A phenylalanine near the N-terminus of a thioesterase from Planctomycetia marks the site studied here. It sits on an exposed β-strand, followed by a short proline-glycine loop and flanked by a helix and another strand. The binder is a 94-residue minibinder. All structures and binding effects described here are predicted by computation, and none has been measured.

Target sequence: MGFEVQPGGVGEAHIELKCGSHLHNPMHRVHGGAIAALADAAMGIAFGRTLLDDEDFSTIEMKVNFLRPVKDGVITAEAKVLERGLRIGFVECTIRNARGKRVATGSCTCTVISN

Starting binder sequence: GVSMETRIRREPGTDLLVLTIDVYDEDDGSGRPELSATVRVPPAFIPAARALVERARRAKTVRRAMRAAFWIADALAMASEEPDGLERIERLAR

Co-folded model of the target and the binder:
């Protein structure tokens, strides 16, 4: 699985995944693990962009909802930090296909770790 | 176990390099990376990028290695937009 990372705003992330047979399950659909990995990466990058130089983070909880099957083409994850408190953050993610349809959503809770 | 490797390609038409960080689950046996993070970077960033990946080889699980790969790719992507980006990633690689 290849995820292209591009620069972006604080608390946001845009990650693309080119889908093809290398990601398929036996039913010729992109397997859910790949979609979950994309969501996790996007939300992790979005939250990481809010951190100070001496901070790290850990994901304490994550949920992904699979809404539509994916066969081919580019899917795009857009993640946004909705809350960034001193110790706790909440991040949401939406994954869409090339036609703009939601194929998955995700959310996670992150904790800030000071180094 | 887990391993991480870098691949570097020239992108035709630009002065940028395409850096790919591959994460392998050595227990999988497929010979294919579990995941790859890709970022376009100036050539000057490569020594620091390699140092960051080498340090990240300490990751003991596939999940930790994947997180490290994304963090490195993101740091490089963000630094490429900053005037002092090279200095920043060199400092991170220390």
């Amino acid at each position: 699985m290849g995820f292209e990372v591009q620069p972006g705003g604080v608390g946001e992330a845009h990650i693309e995944l080119k889908c093809g047979s290398h990601l398929h399950n036996p039913m010729h659909r992109v397997h859910g693990g790949a979609i979950a990995a994309l969501a996790d990466a996007a939300m992790g990058i979005a939250f990481g962009r809010t951190l100070l130089d001496d901070e790290d983070f850990s994901t304490i909880e994550m949920k992904v909802n699979f809404l539509r099957p994916v066969k081919d083409g580019v899917i795009t994850a857009e993640a946004k930090v909705l809350e960034r408190g001193l110790r706790i953050g909440f991040v949401e993610c939406t994954i869409r296909n090339a036609r703009g349809k939601r194929v998955a959503t995700g959310s996670c809770t992150c904790t800030v770790i000071s180094n | 176990g887990v391993s991480m490797e870098t691949r570097i390609r020239r992108e035709p038409g630009t002065d940028l390099l395409v850096l790919t960080i591959d994460v392998y689950d050595e227990d999988d046996g497929s010979g294919r990376p579990e995941l790859s993070a890709t970022v376009r970077v100036p050539p000057a960033f490569i020594p620091a990028a390699r140092a960051l990946v080498e340090r990240a080889r300490r990751a003991k699980t596939v999940r930790r290695a994947m997180r490290a790969a994304f963090w490195i790719a993101d740091a490089l992507a963000m630094a490429s937009e900053e005037p002092d980006g090279l200095e920043r990633i060199e400092r991170l690689a220390r």

The binder meets the target with two elements. Its third strand pairs with the target's N-terminal strand: binder S36 forms backbone hydrogen bonds with target M1 and F3, and binder T38 with target F3 and V5. On either side, binder L35 rests against target F3 and binder R40 forms a salt bridge with target E4.

The binder's second helix covers the neighboring surface. Its R67 hydrogen-bonds to the backbone of target F57, F70 lies against target F3 and A41, A73 meets target V5, and D74 forms a salt bridge with target R49. Its A77, M78 and E81 gather around target P7.

Every substitution is in the binder. Each variant is built on and compared with the baseline, the best design up to that point, which is initially the starting sequence.

## Variant 1: L35V+R40K

With L35V+R40K, predicted affinity falls. Valine at strand position 35 still touches target F3, as leucine does, but lysine at 40 only grazes target E4, and the salt bridge is gone. Lysine keeps the positive charge, yet it is shorter than arginine and lacks the flat guanidinium group that pairs so well with a carboxylate. The lost bridge is a likely cause, although the two substitutions are not tested separately.

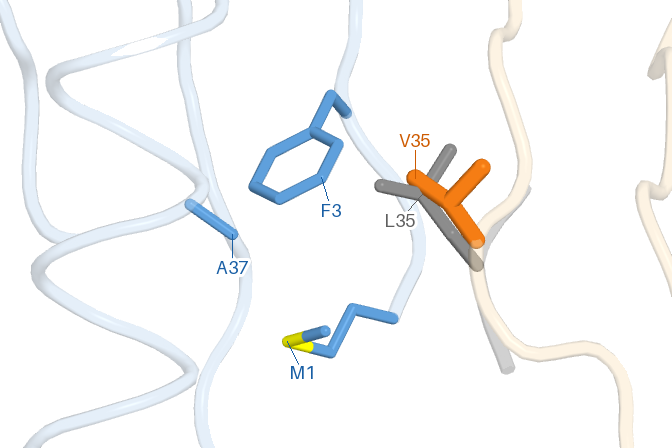
L35V near target M1, F3 and A37, with the old side chain in gray, the new one in orange and target residues in blue. In every panel, a dashed line is a polar contact in that particular model; the discussion ignores those that don't recur across predictions.

## Variant 2: E81K

E81K leaves predicted affinity about where it was. Glutamate and lysine at this helix position both lie against target P7. A proline ring offers no charge to pair with, so the contact probably depends on the methylene groups that both side chains have. The baseline keeps E81.

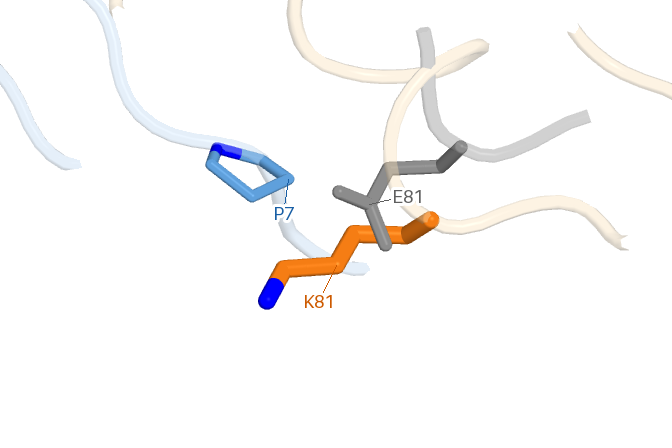
E81K beside target P7.

## Variant 3: T38S

T38S comes out ahead in the prediction. Serine preserves the backbone hydrogen bonds to target F3 and V5 and adds a contact with target E4. Threonine is usually the better strand former, but removing its methyl group may let the paired strands fit more closely here. This variant becomes the baseline.

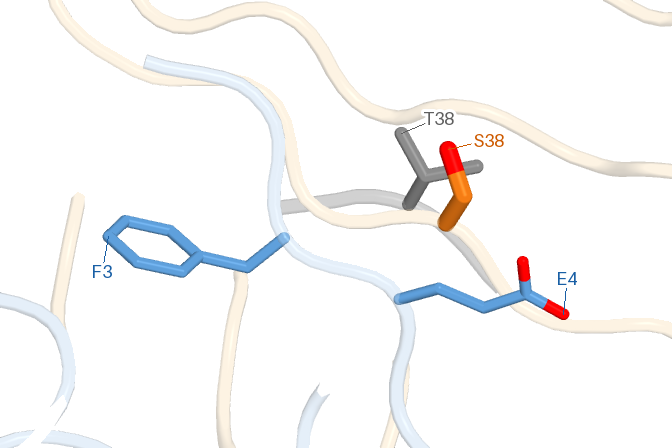
T38S with target F3 and E4.

## Variant 4: S36A+A37E

The pair S36A+A37E comes out far behind in the prediction, and no reliable complex is obtained. In the baseline, S36 pairs with target M1 and F3, while binder A37 only brushes F3. Alanine can make the same backbone bonds as serine, so a plausible problem is the larger, charged glutamate next to an aromatic ring. The loss of the serine hydroxyl could also matter.

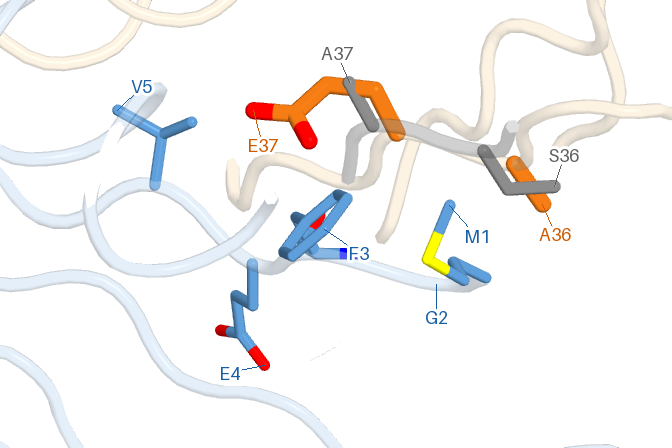
S36A+A37E laid onto the earlier design's pose, with the target strand from M1 to V5.

## Variant 5: R40Y

Predicted affinity falls sharply with R40Y, and the binder's placement becomes uncertain. Tyrosine is bulky and neutral, so it cannot replace arginine's salt bridge with target E4. Together with the lysine variant, this suggests that the end of the paired strands benefits from both arginine's charge and its reach.

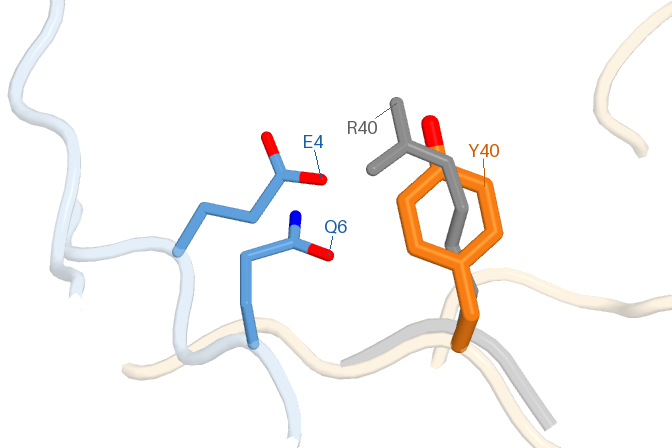
R40Y near target E4 and Q6.

## Variant 6: M78E

M78E puts the design far behind in the prediction, with no dependable binding pose. The baseline methionine extends from the helix to target P7, G8 and R49. Glutamate might seem a natural partner for R49, but binder D74 already pairs with it. A second carboxylate could be costly to bury against the loop, close to its backbone carbonyls.

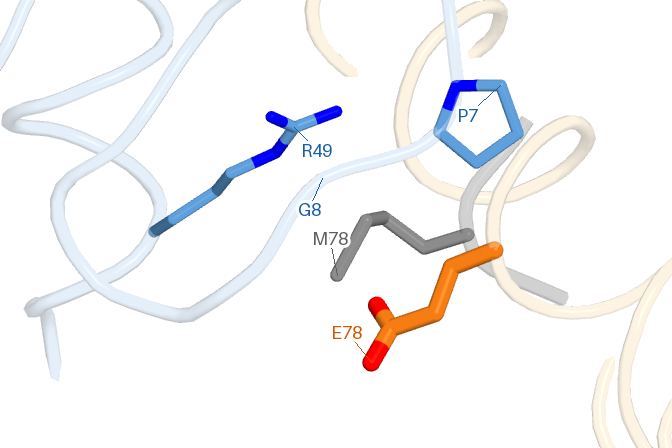
M78E with target P7, G8 and R49.

## Variant 7: S36M+R40H

For S36M+R40H, predicted affinity drops steeply and the model settles on no convincing complex. Methionine adds bulk where serine pairs with target M1 and F3. Histidine is short and mostly neutral, an unlikely substitute in the salt bridge with target E4. The other results at position 40 make R40H a suspect, but the effect of S36M remains unresolved.

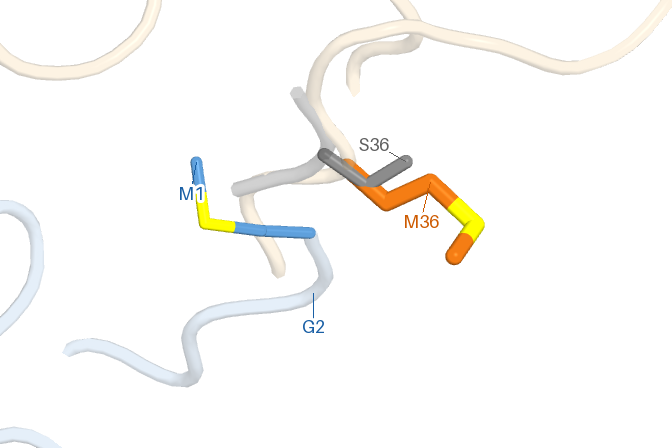
S36M, from S36M+R40H, near target M1 and G2.

## Variant 8: D74F

D74F comes out far behind in the prediction, leaving the pose in doubt. The baseline aspartate touches target I45 and forms the salt bridge with target R49. Phenylalanine could in principle suit the isoleucine, but it removes the arginine's charged partner and probably needs more room than this part of the helix face allows.

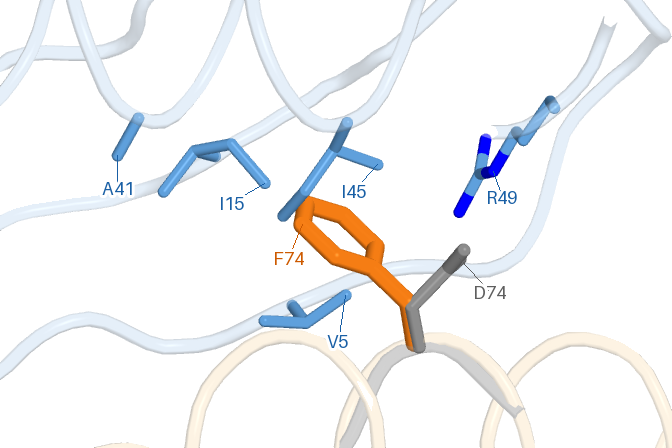
D74F laid onto the earlier design's pose, among target V5, I15, A41, I45 and R49.

## Variant 9: V39I

V39I causes a large fall in predicted affinity, and the complex can no longer be modeled with confidence. Valine at this strand position makes only marginal contact with target V5, so the contacts do not explain the result. The extra methylene group may disturb packing around the binder's own strand.

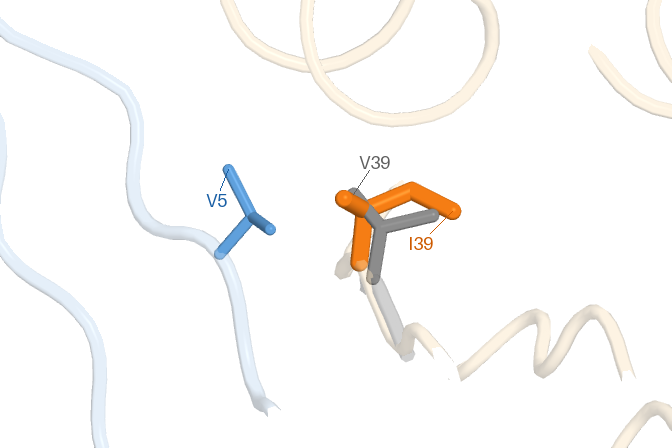
V39I near target V5.

## Variant 10: M78L

With M78L, the design lands far behind in the prediction and has no trustworthy pose. Leucine is hydrophobic like methionine, but it is shorter and branched. Hydrophobicity alone thus seems insufficient where the side chain meets target P7, G8 and R49, and a slender shape may matter more.

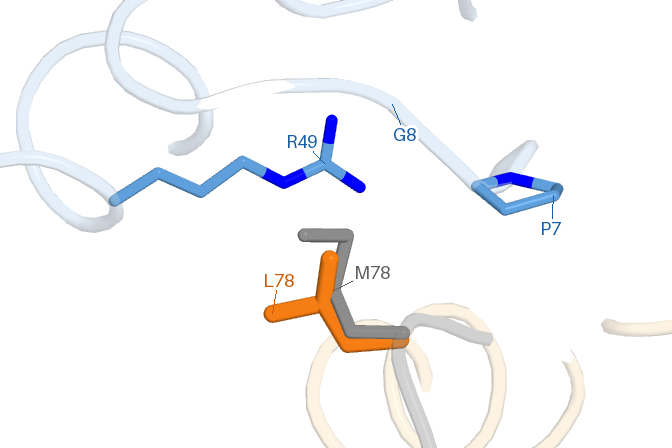
M78L with target P7, G8 and R49.

## Variant 11: M78R

Predicted affinity falls a long way with M78R, again without a well-defined complex. Arginine is flexible, but it is longer than the methionine that fits against target P7 and G8. It also brings a positive charge toward target R49, so crowding and repulsion are both possible causes.

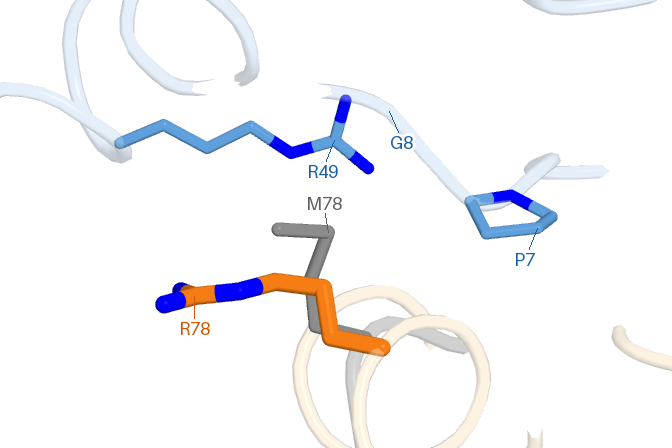
M78R with target P7, G8 and R49.

## Variant 12: M78V

M78V also comes out far behind in the prediction, with its position on the target unresolved. Valine is probably too short to reproduce methionine's contacts with target P7, G8 and R49. Its branch at the β-carbon also makes it a poorer helix former.

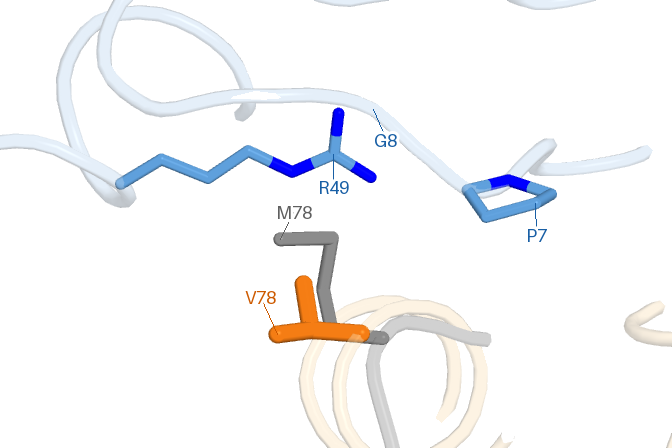
M78V with target P7, G8 and R49.

## Variant 13: D74E

D74E lowers predicted affinity greatly, and no credible pose emerges. Glutamate retains the charge that aspartate presents to target R49 but carries it one methylene farther out, beside target I45. Since both phenylalanine and glutamate fare poorly, the position appears to need a short side chain, and the right charge is not enough.

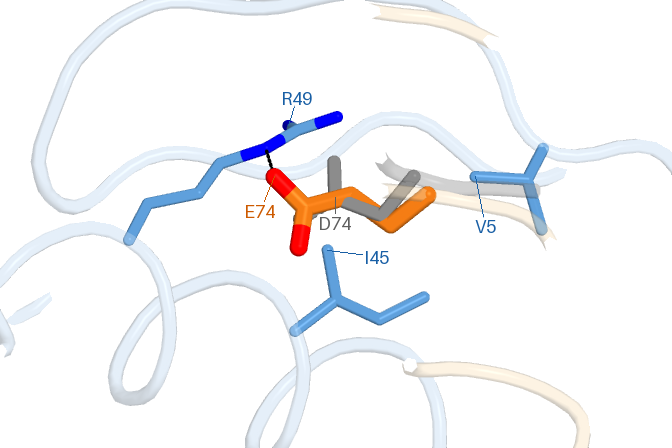
D74E with target V5, I45 and R49.

## Variant 14: A77N

A77N sends the design far behind in the prediction, with no secure placement on the target. The baseline alanine offers a methyl group to the nonpolar ring of target P7. Asparagine puts a polar amide there, which may lose its bonds to water without finding a partner to replace them.

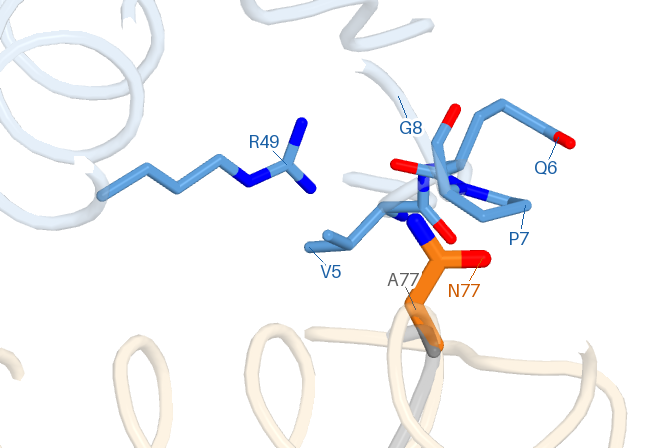
A77N laid onto the earlier design's pose, near target V5, Q6, P7, G8 and R49.

## Variant 15: A77V

Predicted affinity rises with A77V. Valine keeps the contact with target P7 and extends it to Q6, while binder A73 loses its contact with target V5. Valine and asparagine are similar in size, so their opposite outcomes suggest that this spot accepts extra bulk if it is nonpolar. A77V joins T38S in the baseline.

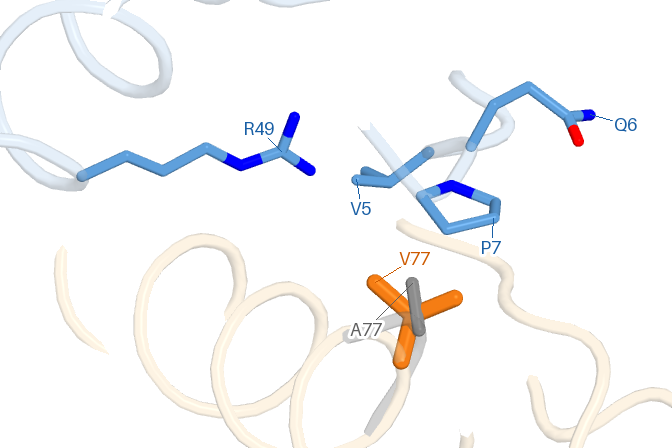
A77V with target V5, Q6, P7 and R49.

## Variant 16: L16R+M78Q

L16R+M78Q comes out far ahead in the prediction. Position 16 lies in a binder loop and has no consistent target contact as either leucine or arginine. Methionine 78, which in this baseline touches target G8 and R49, gives way to a glutamine that stays against R49 and hydrogen-bonds to the backbone of G8.

Glutamine is unbranched, neutral and close to methionine in length, a combination that glutamate, leucine, arginine and valine all lack. Its new hydrogen bond is an attractive explanation, but an indirect contribution from L16R cannot be excluded. The earlier substitutions at 78 were also made before V77 was present. Both new substitutions enter the baseline.

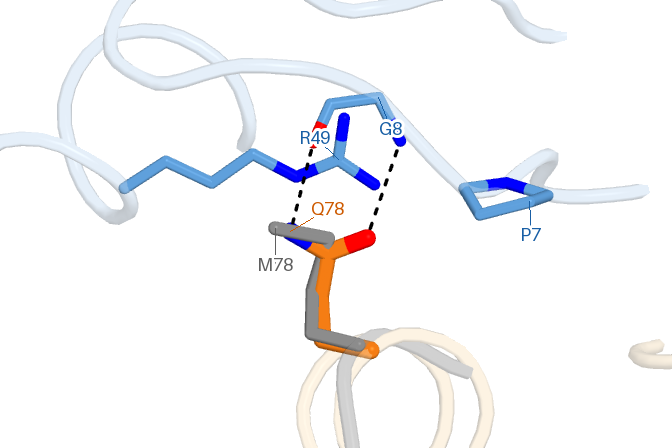
M78Q, from L16R+M78Q, with target P7, G8 and R49.

## Variant 17: V41P

With V41P, predicted affinity falls heavily and the binding pose becomes unreliable. Valine 41 has no sustained contact with the target, so the cause is probably indirect. Proline lacks a backbone NH and restricts the chain's angles, which could distort the strand immediately after R40 and its salt bridge with target E4.

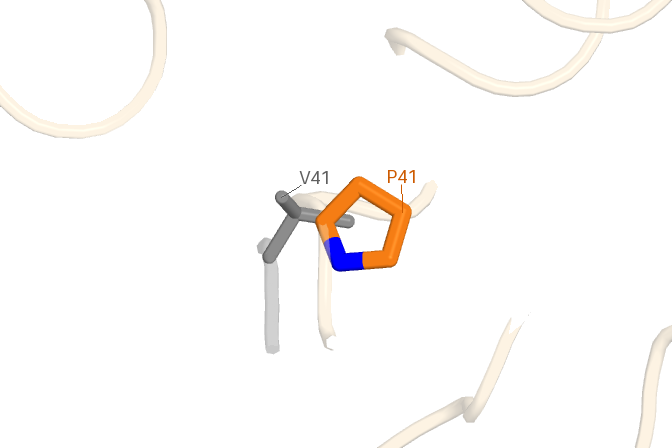
V41P, with no target residue close enough to be drawn.

## The final design

The best design overall is variant 16, which carries L16R+T38S+A77V+M78Q. It comes out far ahead of the starting sequence in the prediction, and its interface is modeled with confidence. The strand pairing and the salt bridges to target E4 and R49 persist. Binder R67 now also forms a salt bridge with target D56, and binder F70 reaches target I45.

Final binder sequence: GVSMETRIRREPGTDRLVLTIDVYDEDDGSGRPELSASVRVPPAFIPAARALVERARRAKTVRRAMRAAFWIADALVQASEEPDGLERIERLAR

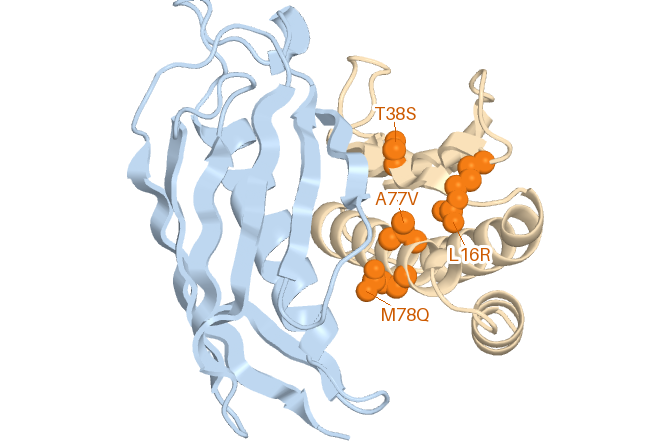
The whole final complex, with the target in pale blue, the binder in pale orange and side chains that differ from the start as orange spheres.

## What the target wants from a binder

The predictions favor a strand that pairs with the target's M1, F3 and V5 through binder positions 36 and 38. Serine is preferred to threonine at 38, and arginine at 40 supplies the partner for target E4. Binder L35 and F70 cover target F3, and R67 holds target D56 and the F57 backbone. These three persist in the final model, although none is tested alone.

On the helix, the predictions favor a short aspartate at 74 for target R49 and a compact nonpolar valine at 77 for target Q6 and P7. Position 78 suits a neutral, unbranched side chain, and the best design, which also carries R16, has glutamine there bonding to the target's G8 backbone. Position 81 accepts either glutamate or lysine.

The predictions disfavor replacing R40, enlarging D74, placing asparagine at 77, and using charged or branched side chains at 78. They also warn against S36A+A37E, isoleucine at 39 and proline at 41, so even strand residues that scarcely meet the target should be changed with care.